# Design review: a helical minibinder for a DUF6438 protein

The target is a DUF6438 domain-containing protein from a Flavobacteriales bacterium.

Target sequence: MKKFLPLMVVVALAAISCKSTKETATANSNSATENVVLAELQMLATINRTACYGQCPMYKATFFDNGEVEYIGRRFVENIGTYKALISSEEVLKIKEKVKEYDYFSLDTLYPTPIADFPSCITEVNLNGVYKKVIDRRSPPDNLKYFEKFLDSMLENRAWEKVSDNTNYYKKTQ

Starting binder, 76 residues: SERERRLKELRKELYETYIRINNAMDNIEDTKELIAEFDDDGVNEYWYEMLKIYEERLVRHEAEEKELERQIEALQ

Predicted starting complex, target first:
């Protein structure tokens, strides 16, 4: 259990909840928003960096086929909470190209270490109806390392919009 | 003063111990989720061993936290 004081957030949430309804980008955005929502929100790739012994960045990013990116910053990152951004259709295609270039589907499921101090870098890919998850604890092959660095680079210099204070990766329906 | 220096040192150690506690708790949660996902996979044998280590660390770090808190209280 984390020993933070989320009660300060409770006060802000009460006020913010009423403000959120004032975003009355109503008429024109309803049609466009509904069409965007009806577009398939298929997870394309994720990267999840977990706790180490000390102060390692902890976050999970999910890249969707429609160019939406969800970022959940947990600890030791600049953006704590749940954020969203958009990447271009060219950038979505680039992710698909990198999955092929780095031969992601040929990787082992786990690159283990008995040393508990290291964080995990966990990636997932859905491409052409095939799903794979790879858990990198230590000593990954170069192609996995480059794929991980590539996904991280896709998170840099984005116009992140905060969606909520939620830092829980495992409440997938929120 | 020596007392002030010792208090500063103890508070730094307590801060680091608190980080280790939260990291262990996060790793326990993450590991349980991985085990649930891959329950019939040989990967789970590895994660059961990691989970045991993280749980043992949490117990040790919580004991360290309590001891550091006691030492700080004795010097205040």
């Amino acid at each position: 259990m984390k020993k933070f004081l989320p009660l300060m957030v409770v006060v802000a949430l009460a006020a913010i909840s009423c403000k959120s309804t004032k975003e009355t980008a109503t008429a024109n955005s309803n049609s466009a928003t509904e069409n965007v929502v009806l577009a398939e929100l298929q997870m394309l790739a994720t990267i999840n960096r977990t706790a180490c012994y000390g102060q390692c960045p902890m976050y999970k990013a999910t890249f969707f086929d429609n160019g939406e990116v969800e970022y959940i910053g947990r600890r030791f990152v600049e953006n704590i909470g749940t954020y969203k951004a958009l990447i271009s259709s060219e950038e979505v295609l680039k992710i698909k190209e990198k999955v092929k270039e780095y031969d992601y589907f040929s990787l082992d499921t786990l690159y283990p270490t008995p040393i508990a101090d290291f964080p995990s870098c966990i990636t997932e890919v859905n491409l052409n109806g095939v799903y794979k998850k790879v858990i990198d604890r230590r000593s990954p092959p170069d192609n996995l390392k480059y794929f991980e660095k590539f996904l991280d680079s896709m998170l840099e210099n984005r116009a992140w919009e905060k969606v909520s204070d939620n830092t829980n990766y495992y409440k997938k329906t929120q | 003063s020596e007392r002030e220096r010792r208090l500063k040192e103890l508070r730094k150690e307590l801060y680091e111990t608190y980080i280790r506690i939260n990291n262990a708790m996060d790793n326990i949660e993450d590991t349980k989720e991985l085990i649930a996902e891959f329950d019939d996979d040989g990967v789970n044998e590895y994660w059961y061993e990691m989970l045991k280590i993280y749980e043992e660390r949490l117990v040790r770090h919580e004991a360290e936290e309590k001891e550091l808190e006691r030492q700080i209280e004795a010097l205040q």

The binder's first helix lies along the target's A51–Q55 loop and its basic pair, R74 and R75. The second covers target loop residues T109–D117 and nearby I135 and R137. All structures and binding effects here are computed estimates that still need experimental confirmation. Each variant is made from the best design so far, called the template.

## 1. N27→V, E33→Q

Binder N27 grazes target T50, A51 and C52, while binder E33 rests on target Y170. Variant and template are predicted to bind about equally, so the template stays. V27 settles against target A51 and C52, and Q33 keeps the old contact. Binder N23 loses some hold on the same loop, possibly offsetting the added packing.

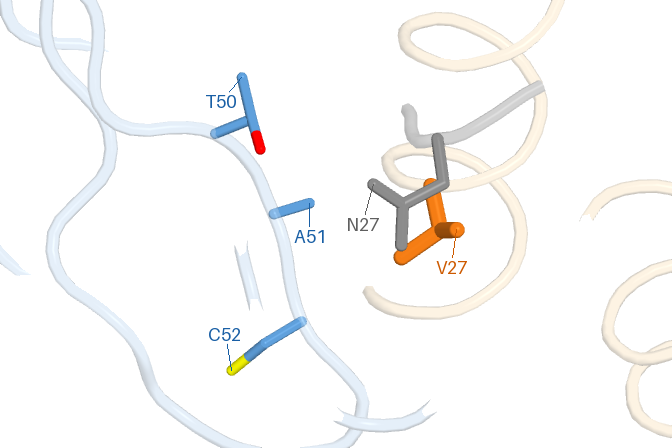
N27→V beside target T50, A51 and C52, with the old side chain gray, the new one orange and target residues blue. Dashes in these pictures mark polar contacts in a single prediction; the text follows the consensus of the predictions, so the two can differ.

## 2. R20→Q, D26→S, M50→L

Binder R20 hydrogen-bonds to target Y53, D26 forms salt bridges with target R74 and R75, and M50 covers target P114 and A116. The mutated binder is a comparable predicted hit and is not kept. Q20 still engages target Y53, and L50 target A116. S26 gives up the salt bridges, suggesting they are dispensable here.

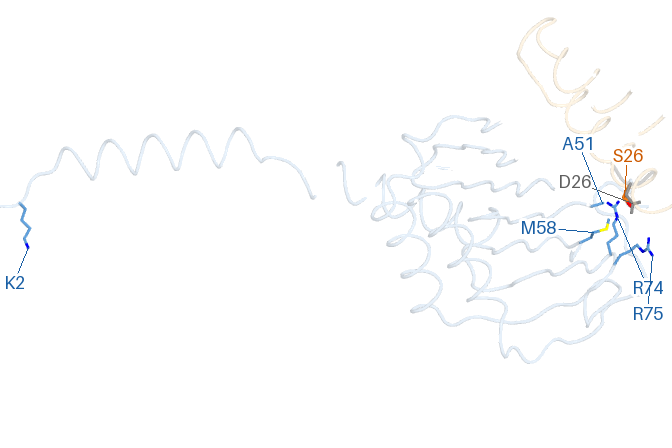
D26→S near target M58, R74 and R75.

## 3. D26→Y, D30→I, Y54→Q

Both binder aspartates pair with target R74, and Y54 hydrogen-bonds to target R137. For predicted binding, these mutations are very harmful. The variant cannot be placed reliably, so its contacts are unknown. Replacing both acids with bulky, uncharged groups may suit the basic patch poorly.

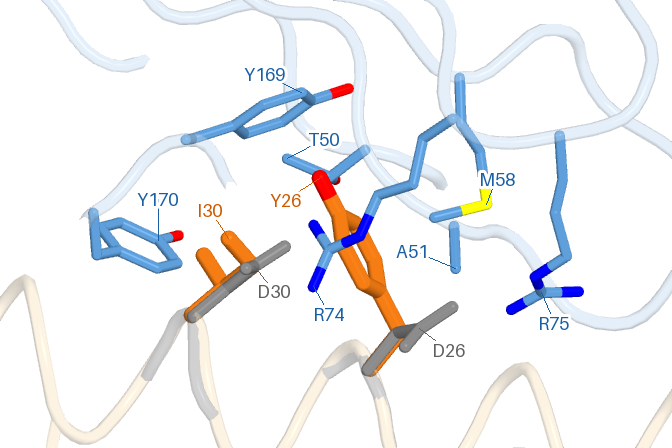
D26→Y and D30→I, laid onto the template's pose, near target M58, R74, R75 and Y170.

## 4. N23→S, W47→F

Binder N23 hydrogen-bonds to the target's C52–G54 backbone and R75, while W47 lies against target I135 and R137. This variant is predicted to bind tighter and becomes the template.

S23 keeps only the bond to target C52, and F47 sits against target L110 and I135. Binder Y18 and N22 now reach target K171. A smaller residue at 23 may let the helix settle, and phenylalanine may suit the aliphatic patch, but neither mutation is tested alone.

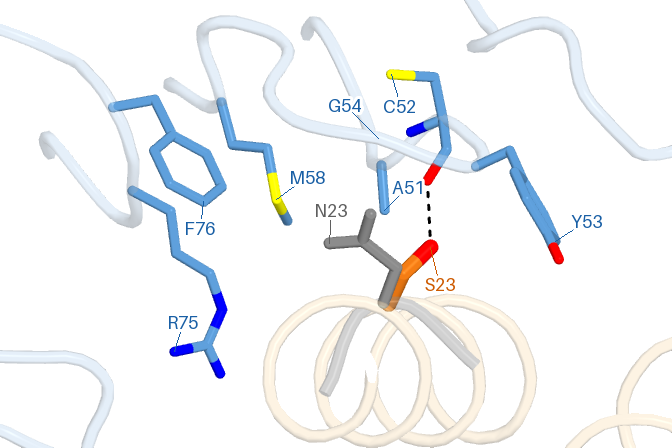
N23→S among target C52, Y53, G54 and R75.

## 5. E16→M, I19→V, R20→Y

Binder E16 has no stable contact, I19 touches target G54, Q55 and F76, and R20 bonds to target Y53. The result is a stronger predicted hit, and all three mutations carry forward.

M16 only brushes target Q55, V19 keeps the same partners, and Y20 packs against target Y53. New hydrogen bonds join binder Y15 to target Q55, and binder R60 and H61 to target Y53. A better fit around this loop plausibly explains the joint gain.

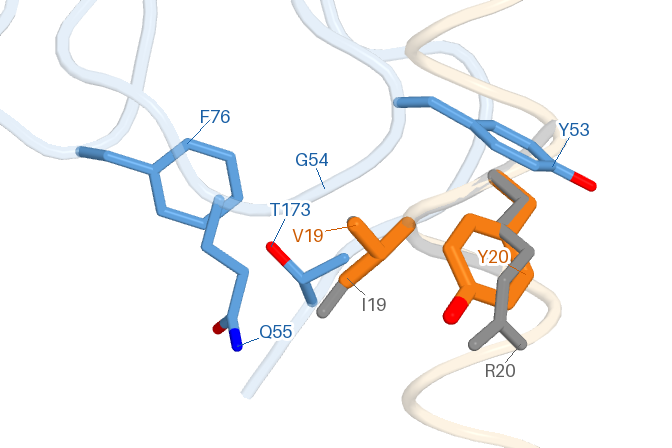
I19→V and R20→Y beside target Y53, G54, Q55 and F76.

## 6. M25→F, V43→F

Binder M25 contacts target Y170, and V43 contacts target L110. The mutations are inconsequential for predicted binding, and the template stands. Both rings keep those partners, and F43 adds target T109. These positions seem to accept bulk without rewarding it.

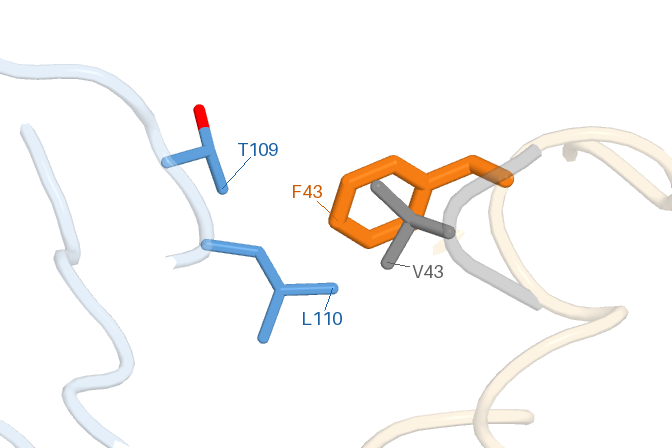
V43→F beside target T109 and L110.

## 7. Y15→H, Y20→F

Binder Y15 bonds to target Q55 and touches target T173, while Y20 leans on target Y53. Modelled binding is about the same as the template's, so neither mutation is kept. H15 bonds to the target's T173 backbone instead, and F20 preserves the ring packing, suggesting that position 20 needs no hydroxyl.

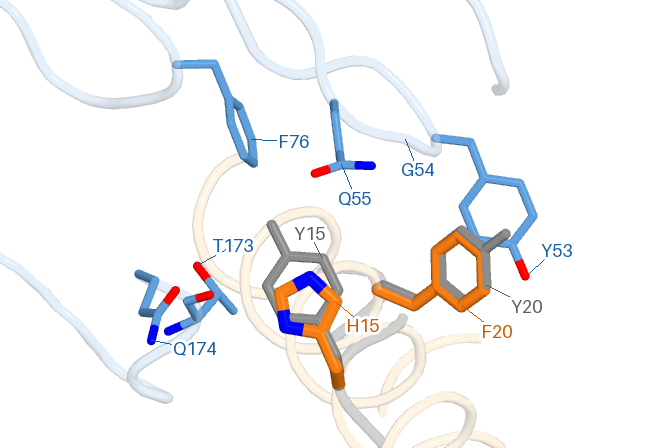
Y15→H and Y20→F near target Y53, Q55 and T173.

## 8. N22→K, S23→M, D26→Q

Binder N22 contacts target R75, Y170 and K171, S23 bonds to target C52, and D26 pairs with target R74 and R75. This binder is a far weaker predicted hit, and no reliable docking emerges. Adding a positive charge and removing an acid beside basic residues may cause repulsion, while methionine may crowd the loop.

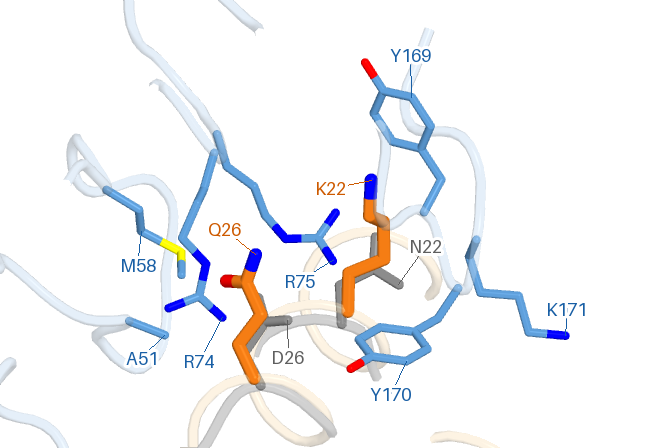
D26→Q and N22→K, laid onto the template's pose, near target R74, R75 and K171.

## 9. E37→Y, R60→Q

Binder E37 forms a salt bridge with target K133, and R60 bonds to target Y53. The pair makes little difference to computed binding and is dropped. Y37 lies against target Y131 and K133, while Q60 loses contact. Neither original polar interaction appears essential, though the new packing may compensate.

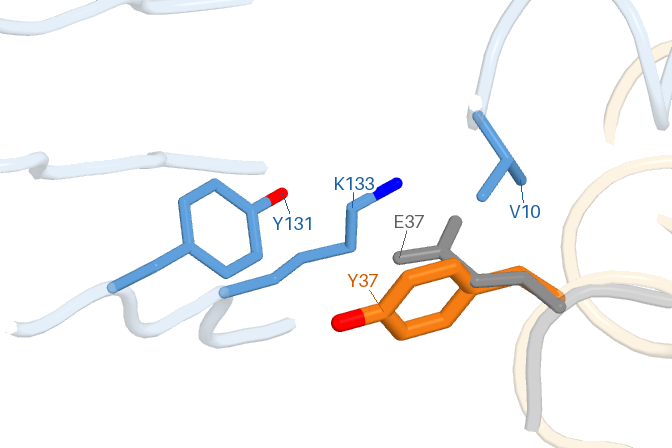
E37→Y beside target Y131 and K133.

## 10. Y20→V, D30→Q, Y46→T

Binder Y20 touches target Y53, and D30 pairs with target R74. Binder Y46 nestles among target L110, P112, T113 and R137, hydrogen-bonding to the last two. Against the template, the variant is predicted to bind much more weakly.

V20 keeps its partner, Q30 shifts to target N48, T50 and I122, and T46 scarcely reaches target T113. Losing the ring and hydrogen bonds at 46 is a likely cause, though it is not isolated.

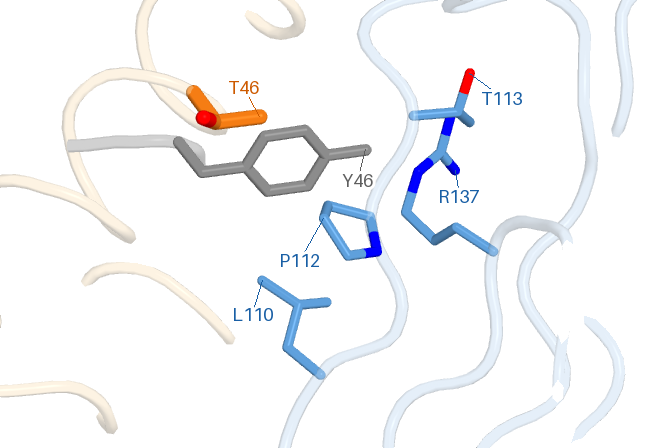
Y46→T among target L110, P112, T113 and R137.

## 11. D26→E, M50→R, E65→M

Binder D26 bridges target R74 and R75, M50 covers target P114 and A116, and E65 pairs with target K171. The prediction is a much weaker hit. E26 loses target R74, M65 makes no stable contact, and R50 gains backbone bonds but approaches target R137. Charge repulsion may compound the lost salt bridges.

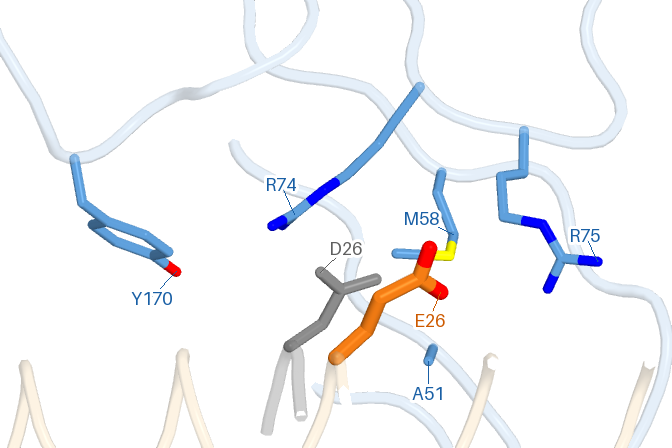
D26→E near target M58, R74 and R75.

## 12. Y15→E, Y18→W, Y54→E

Binder Y15 contacts target Q55 and T173, Y18 touches target K171, and Y54 rests on target A116. Together, the mutations badly harm predicted binding. E15 disengages, W18 moves to target K172 and T173, and E54 only skims target A116 and D117. Lost packing, including some at binder V19, and an acid near target D117 could both contribute.

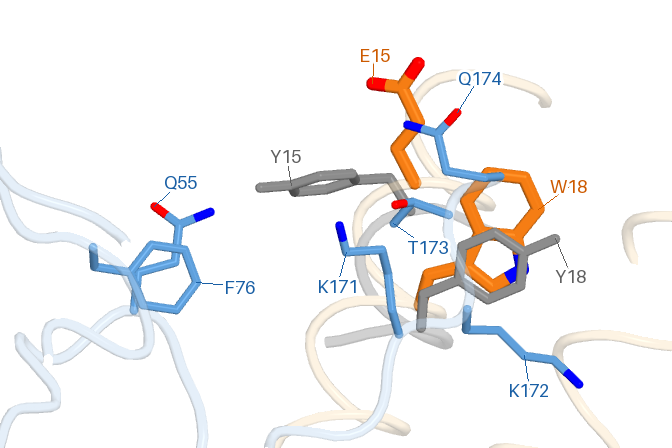
Y18→W and Y15→E near target Q55, K171, K172 and T173.

## 13. I21→R, F47→K

Binder I21 touches target K171, and F47 covers target L110 and I135. The variant is expected to bind far more weakly than the template. R21 has no stable partner, and K47 just grazes target I135. Positive charges probably fit poorly beside a lysine and a hydrophobic patch.

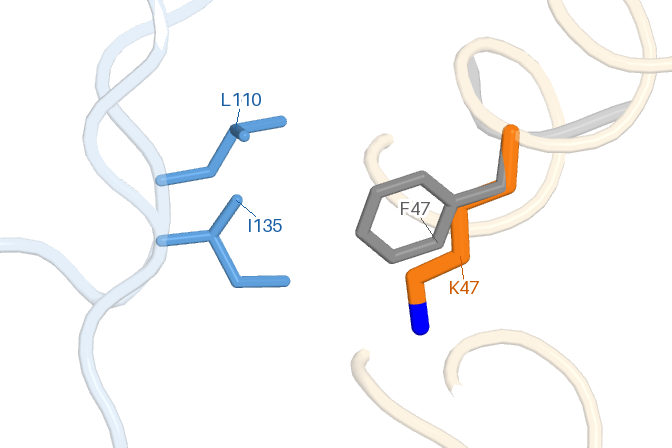
F47→K beside target L110 and I135.

## 14. Y15→T, Y20→W, S23→M

Binder Y15 bonds to target Q55, Y20 meets target Y53, and S23 bonds to the target's C52 backbone. This binder models as a far weaker hit. T15 loses contact, W20 covers target Y53 and G54, and M23 reaches target A51, M58, R75 and F76. Binder V19 leaves target G54 and Q55, suggesting that the added bulk displaces the helix.

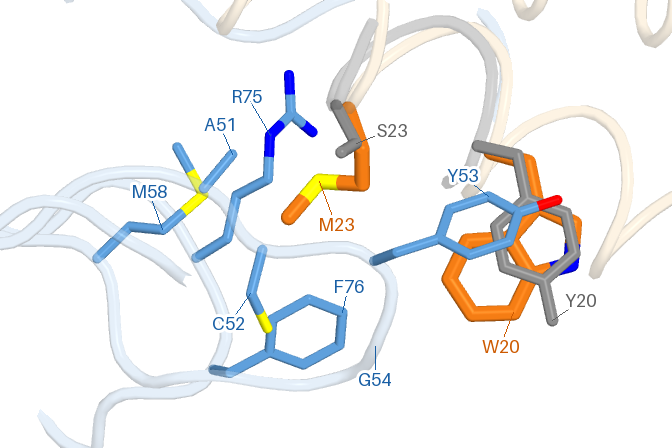
S23→M and Y20→W among target A51, Y53, M58, R75 and F76.

## 15. N22→E, F38→L, F47→L

Binder N22 contacts target R75, Y170 and K171. Binder F38 touches target T109, K133 and I135, and F47 covers target L110 and I135. The net effect on predicted binding is negligible, and the template stays. E22 gains a salt bridge with target R75, which may offset the packing both leucines lose.

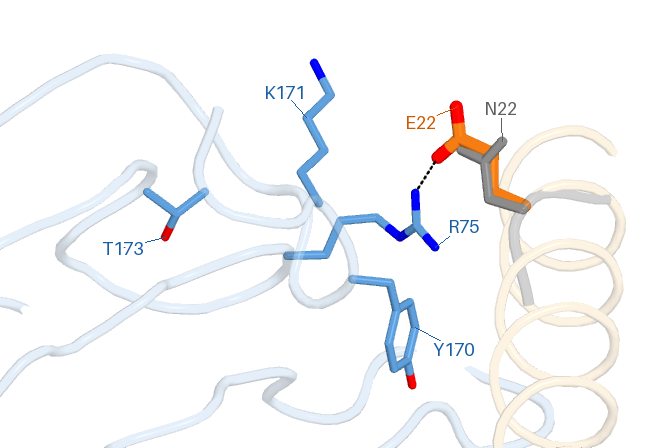
N22→E near target R75, Y170 and K171.

## The best design and what the target favors

Variant 5 has the best predicted binding, carrying E16→M, I19→V, R20→Y, N23→S and W47→F relative to the start.

Final sequence: SERERRLKELRKELYMTYVYINSAMDNIEDTKELIAEFDDDGVNEYFYEMLKIYEERLVRHEAEEKELERQIEALQ

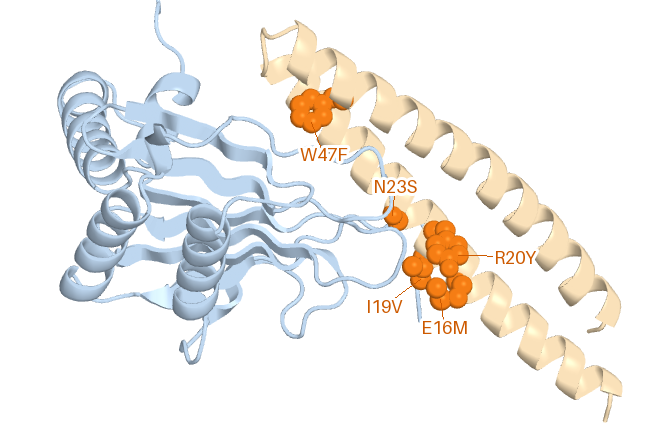
The final complex, with the target pale blue, the binder pale orange and side chains that differ from the start as orange spheres.

Because mutations come in groups, preferences at single positions are inferences. On the binder's first helix, the predictions favor a compact hydrophobe at 19, tyrosine or phenylalanine at 20 against target Y53, and a small hydrogen-bonding residue at 23. Aspartates at 26 and 30 suit the target's basic patch, although serine is tolerated at 26.

On the second helix, they favor tyrosine at 46 against target T113 and R137, phenylalanine at 47 over target L110 and I135, methionine or leucine at 50, and tyrosine at 54. Leucine at 47 is tolerated in one combination, and extra aromatic bulk at 25, 37 or 43 brings no evident gain.

The predictions argue against methionine at binder position 23, side chains larger than aspartate at 26, a short residue at 46, an acid at 54, and positive charge at 21, 22, 47 or 50.